Researcher: The target is a YPDG domain-containing protein from Corynebacterium, with this sequence: AAQNDEFEPEYGDGNGKPGEDVTVPAPTFKDKDGKETKAPEGTKFTPGEGAPEGVKVDKTTGEITVPVPEGAKPGDKITVPVDVTYPDGTKDTVDVTVTV

The starting binder is a nanobody: EVQLVESGGGLVQPGRSLTLSCAASGFTLSDDWMGWYRQAPGKQRELVAAIVGVYPYYADSVKGRFTISRDNAKNSIYLQMNSLRPEDTALYYCAAIDFDATRGEEYWGQGTQVTVSS

Predicted structure:
Amino acid sequence: AAQNDEFEPEYGDGNGKPGEDVTVPAPTFKDKDGKETKAPEGTKFTPGEGAPEGVKVDKTTGEITVPVPEGAKPGDKITVPVDVTYPDGTKDTVDVTVTV
Amino acid sequence: EVQLVESGGGLVQPGRSLTLSCAASGFTLSDDWMGWYRQAPGKQRELVAAIVGVYPYYADSVKGRFTISRDNAKNSIYLQMNSLRPEDTALYYCAAIDFDATRGEEYWGQGTQVTVSS
């Protein structure tokens, strides 16, 4: 079976102030039964299509750094798509939200 | 600029072996995804084998017969194909994903033909 069907990445949400970098911790993974598991060895993480400028994703851990613009207002939401690429070449995309 | 160049294809008899090579240029592939796909006429392209760092992956149809390897000093991967069968006949493509690029840029070679026939 394709690895993107066997594994589901999950991120928590982030919060931060204008002008700060927000760190969103590495994702956890669940199997198809909803039980916690580990990603296959060699799983890689990149910013997905439409990711805001300046977002960095650790390619090995999946940890995200999100710069919050200095002009952001309280209540603004920054959506960061993250692509998770498995060793079999299949991919999951997960949207992560950072609230100002 | 990234380029992938395959070599080593040819015509061989069933049961024999071939080694395919794929040399990358334009960046260093130390822990990136690299792999081999194949496409037979009238069929969909399918993944054959991949390697990410030291971790290989194989399609079920080739497990035990094919071995992928990586030589980082030569910026190359290889596919050792043993016990070849007529159904392995295809155009074999090298592919890479550069995870150091902003969004994981994909690259493809031009392909090398493998024909397994009596």

Modeller: All structures and effects of changes here are inferred from computer predictions, not measured.

Researcher: Numbering sequentially along each chain, what does A to F at position 50 of the binder do?

Modeller: Computed binding goes down sharply. A50, in CDR2, only grazes the target's P87, and with phenylalanine the binder has no reliable placement. There is probably too little room for a ring.

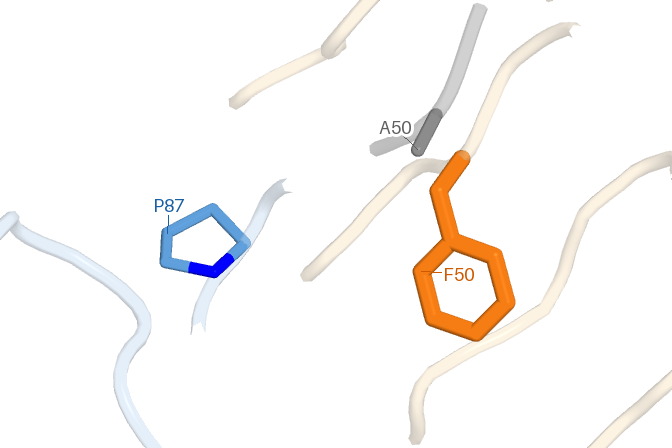
A to F at position 50 is shown near target P87, with the old side chain gray, the new one orange and the target blue. The close-ups each come from a single predicted structure, whose polar contacts are dashed; the text follows the consensus of the predictions, so the two can differ.

Researcher: What about Y to H at position 57 with T to F at position 102?

Modeller: The pair is predicted to stabilize the complex and becomes the baseline. In CDR2, H57 rests against target D88 as tyrosine did, while F102, in CDR3, only brushes target P47. The binder's R103 gains contact with target G48 and a salt bridge to D83. Either change could be responsible.

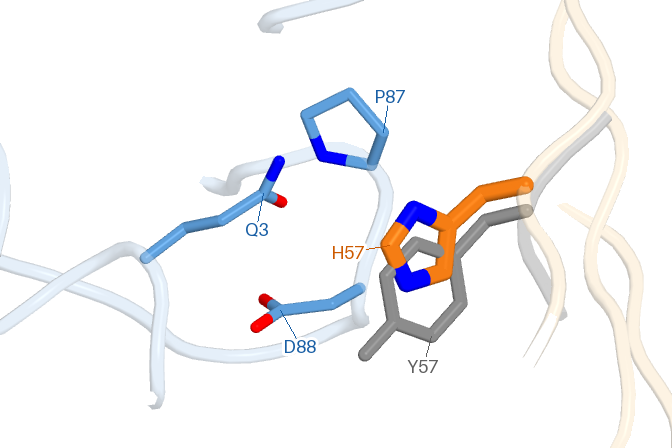
Y to H at position 57 is shown with target Q3, P87 and D88.

Researcher: And V to L at position 52?

Modeller: Computed binding goes down. V52, in CDR2, lies against target G42, whereas leucine leaves the docking uncertain. Glycine allows a close approach, which may suit the shorter valine.

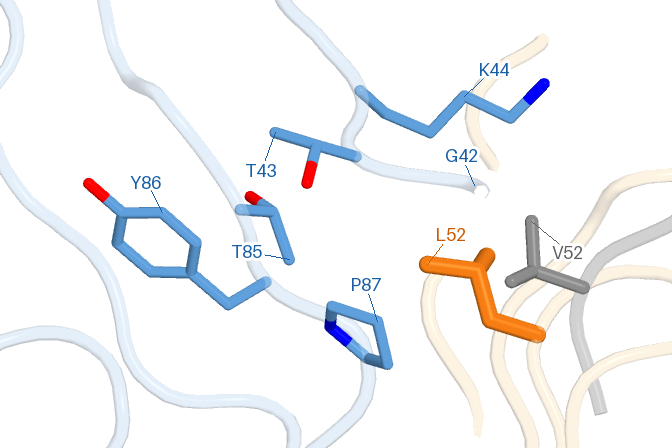
V to L at position 52 is shown near target G42, K44 and P87.

Researcher: How does a round combining D to F at position 31, H to F at position 57 and G to T at position 104 fare?

Modeller: It is predicted to destabilize the complex. In CDR1, F31 loses aspartate's salt bridge and backbone hydrogen bond to target K44, although the binder's D32 now pairs with that lysine. Positions 57 and 104 keep their contacts, but binder R103 loses its bridge to target D83. No single change can be blamed.

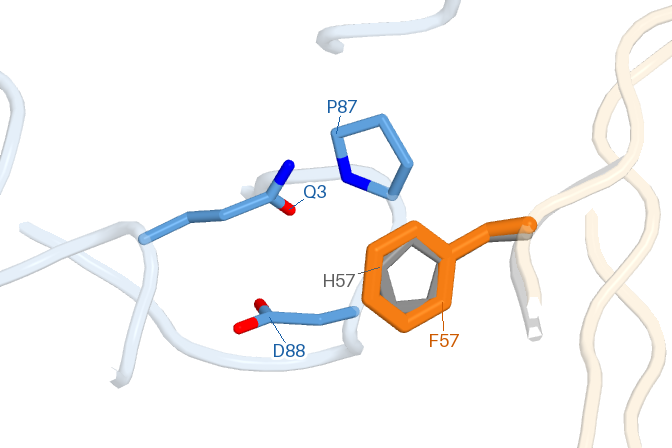
H to F at position 57 is shown with target Q3, P87 and D88.

Researcher: What follows from V to N at position 52 with I to Y at position 97?

Modeller: Computed binding falls steeply. The binder's V52 sat against target G42 and its I97 skimmed T85; now no dependable arrangement emerges. Added polarity at 52 or bulk at 97 could be the cause.

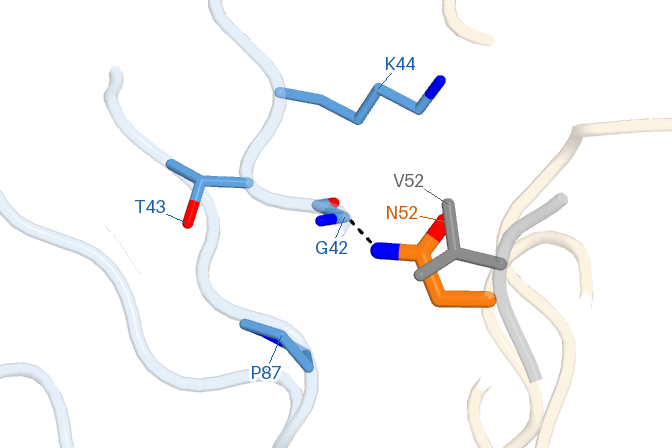
V to N at position 52 is shown near target G42, K44 and P87.

Researcher: And F to I at position 99?

Modeller: That is predicted to destabilize the complex greatly. F99, in CDR3, lies across the target's strand residues K44, T46 and T85, and the isoleucine variant cannot be placed with confidence. A flat ring probably covers this surface better than a branched chain.

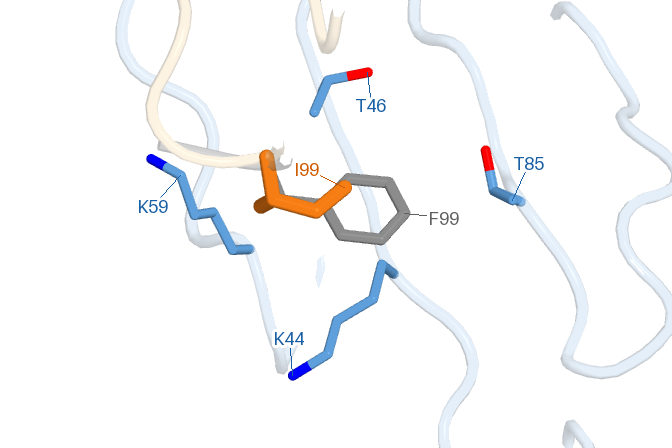
F to I at position 99 is shown with target K44, T46, K59 and T85.

Researcher: What does G to A at position 104 do?

Modeller: Computed binding goes up, and A104 joins the baseline. Glycine in this part of CDR3 hardly reached target T46, while alanine settles against it. The added methyl group may fill a small gap or steady the loop.

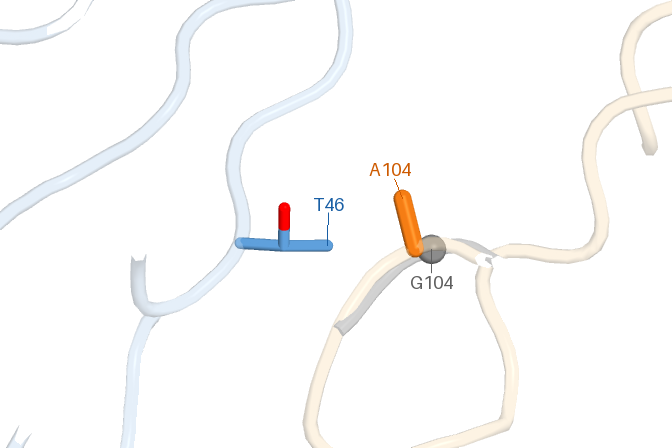
G to A at position 104 is shown with target T46.

Researcher: On that baseline, what about A to F at position 50?

Modeller: Again, computed binding drops sharply. Alanine's light touch on target P87 gives way to an uncertain docking, consistent with crowding.

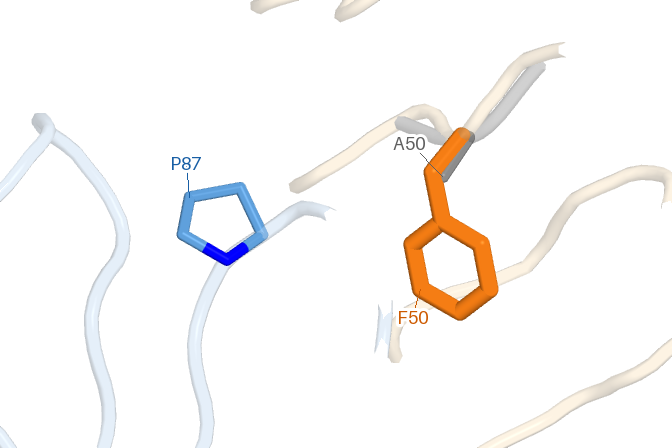
A to F at position 50 is shown with target P87.

Researcher: And R to H at position 103 with A to L at position 104?

Modeller: Computed binding is about level, so the baseline stays. H103 keeps the hydrogen bond to target P47's backbone but gives up G48, E49 and the D83 salt bridge. It also removes arginine's positive charge from near target K91, which L104 now contacts instead of T46. Losses and gains may cancel.

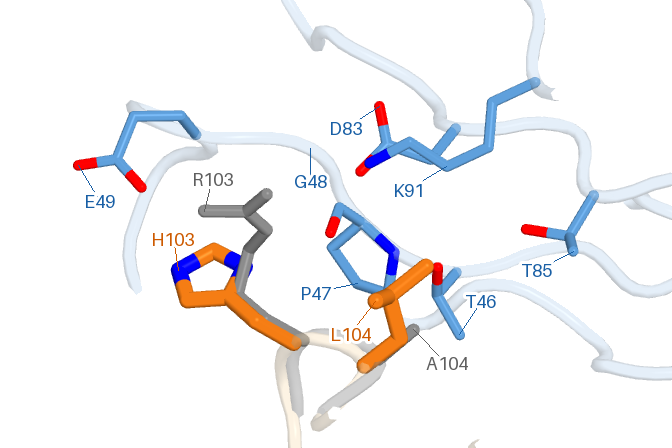
R to H at position 103 and A to L at position 104 are shown near target T46, P47, D83 and K91.

Researcher: What happens with S to D at position 30, D to N at position 32 and A to K at position 101?

Modeller: Computed binding goes up by a large margin, and all three enter the baseline. None of these CDR1 and CDR3 positions holds a lasting contact with the target before or after, so the contacts don't explain the gain.

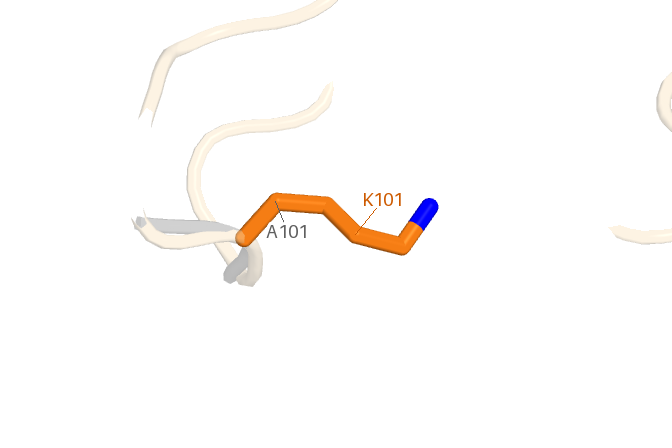
A to K at position 101 is shown, with no target residue near enough to draw.

Researcher: How about W to H at position 33, H to R at position 57 and R to N at position 103?

Modeller: Together they are predicted to destabilize the complex severely. W33, in CDR1, hydrogen-bonded to target P87's backbone and leaned on P87 and G89. Binder H57 met target P87 and D88, while binder R103 reached P47 through E49 and D83. With all three replaced, no reliable placement remains, and their separate effects are unknown.

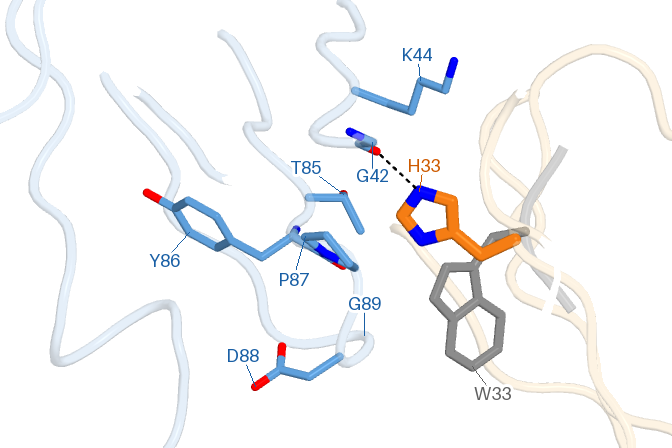
W to H at position 33 is shown near target P87, D88 and G89.

Researcher: And D to Y at position 31, Y to L at position 55 and F to T at position 99?

Modeller: Computed binding goes down a long way. Y31 merely brushes target K44, without aspartate's polar bonds. L55, in CDR2, still touches target E41 but loses the hydrogen bond to it and the contact with G42. T99 keeps target T46 and a backbone hydrogen bond to K59, but no longer covers K44 or T85. These losses probably add up.

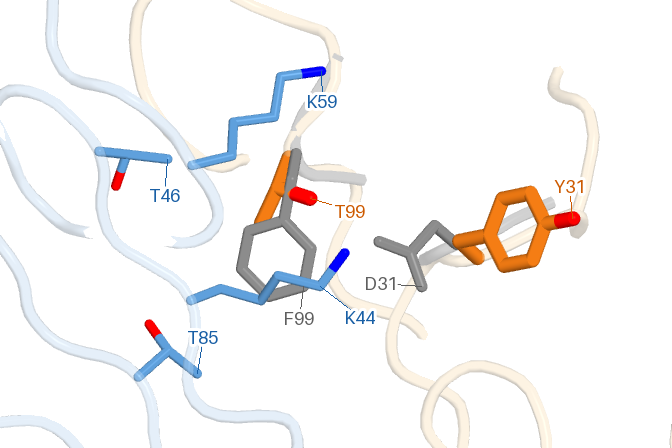
F to T at position 99 and D to Y at position 31 are shown with target K44, T46, K59 and T85.

Researcher: What does F to P at position 102 do?

Modeller: It is predicted to destabilize the complex. In this baseline, F102 nestles against target P47 and A51, whereas proline scarcely reaches P47. The binder also loses Y55's hydrogen bond to target E41 and R103's bonds to P47 and D83, suggesting that proline reshapes the loop besides removing the ring.

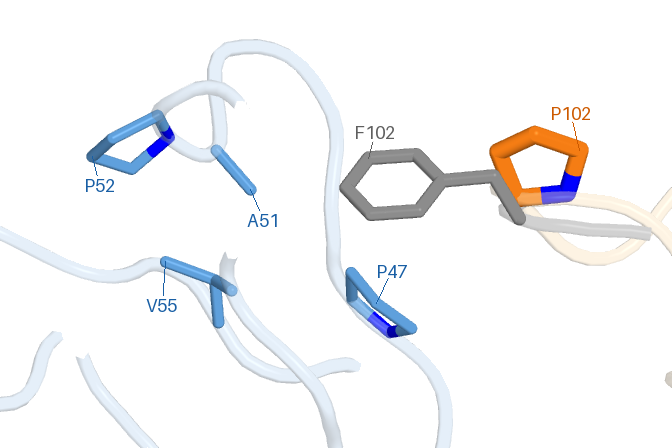
F to P at position 102 is shown with target P47, A51, P52 and V55.

Researcher: What about a round with W to L at position 33, F to P at position 102 and A to G at position 104?

Modeller: Computed binding drops heavily. L33 still meets target P87 but loses G89, and its side chain cannot donate tryptophan's hydrogen bond. P102 makes no lasting contact, G104 only grazes target T46, and binder R103 again loses its polar bonds. Each change may contribute.

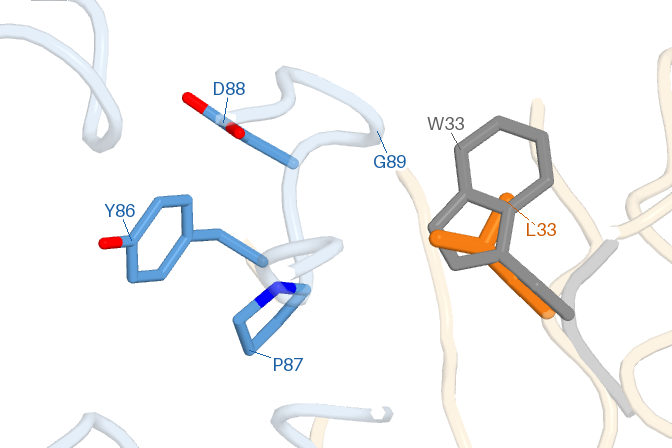
W to L at position 33 is shown with target Y86, P87, D88 and G89.

Researcher: And D to Q at position 31?

Modeller: Computed binding is essentially unchanged, and the baseline keeps D31. Glutamine preserves the backbone hydrogen bond to target K44 without the salt bridge, so the charge seems dispensable.

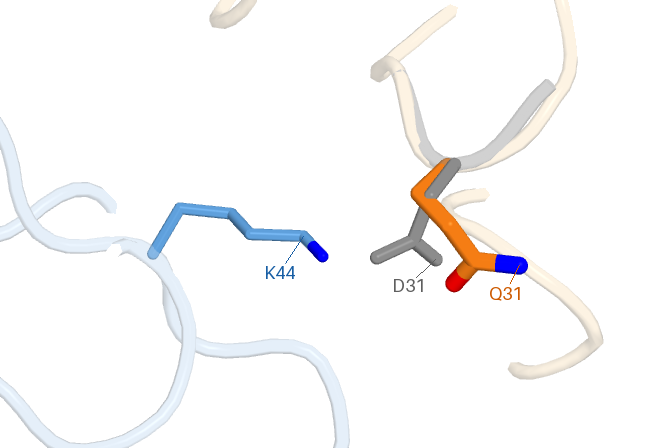
D to Q at position 31 is shown with target K44.

Researcher: How does F to L at position 102 fare?

Modeller: Computed binding goes down. Leucine loses target A51 and only skims P47. Being hydrophobic is apparently not enough without the ring's reach.

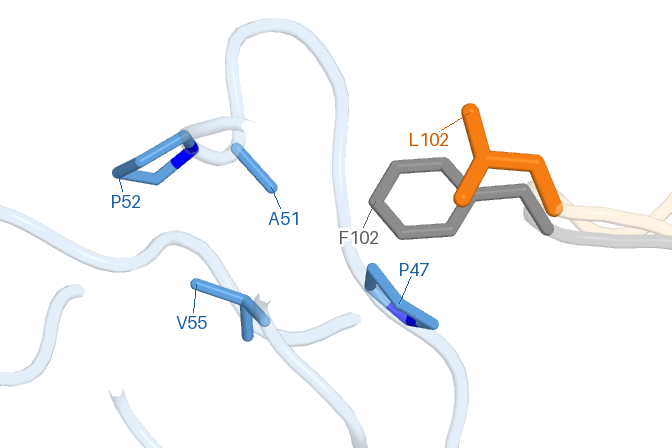
F to L at position 102 is shown with target P47, A51, P52 and V55.

Researcher: What about F to I at position 99 on the present baseline?

Modeller: It is predicted to destabilize the complex greatly. Isoleucine retains target K44, T46 and K59 but misses T85, and binder V52 loses contact with target P87. Threonine at 99 also missed T85, which suggests that spanning the whole patch matters.

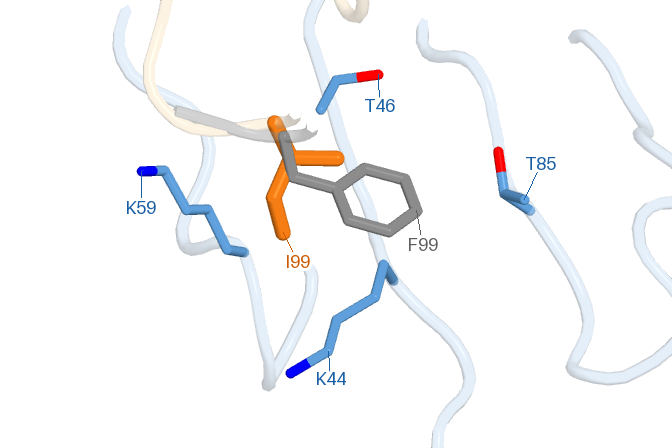
F to I at position 99 is shown with target K44, T46, K59 and T85.

Researcher: Which design is best overall?

Modeller: The baseline carrying D30, N32, H57, K101, F102 and A104. Its computed binding is far above the start's, and its interface is predicted with confidence. Its sequence is: EVQLVESGGGLVQPGRSLTLSCAASGFTLDDNWMGWYRQAPGKQRELVAAIVGVYPHYADSVKGRFTISRDNAKNSIYLQMNSLRPEDTALYYCAAIDFDKFRAEEYWGQGTQVTVSS

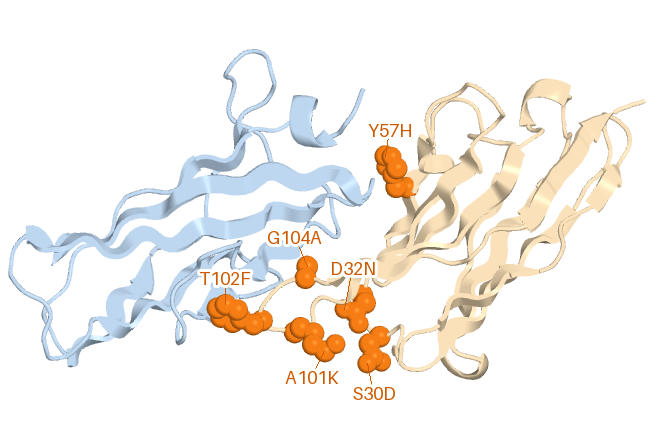
The whole final complex is shown with the target pale blue, the binder pale orange and side chains that differ from the start as orange spheres.

Researcher: What does this target want from a binder?

Modeller: The predictions favor aromatic side chains on its strands and loops. The clearest cases are binder F99, across target K44, T46, K59 and T85, and binder F102, against P47 and A51. The binder's W33 and Y55 add packing and hydrogen bonds at target P87 and E41 respectively, and H57 meets P87 and D88, though none of these three was changed alone.

Compact side chains are favored between those rings: alanine at 50, valine at 52 and alanine at 104. Binder D31, D100 and R103 form salt bridges with target K44, K59 and D83 respectively, but glutamine serves about as well at 31, as does histidine at 103 alongside L104, and D100 is untested. Binder D30, N32 and K101 are favored as a set, for unclear reasons.

The predictions argue against a bulky ring at 50, a longer chain at 52, and trading the ring at 99 or 102 for a smaller aliphatic side chain.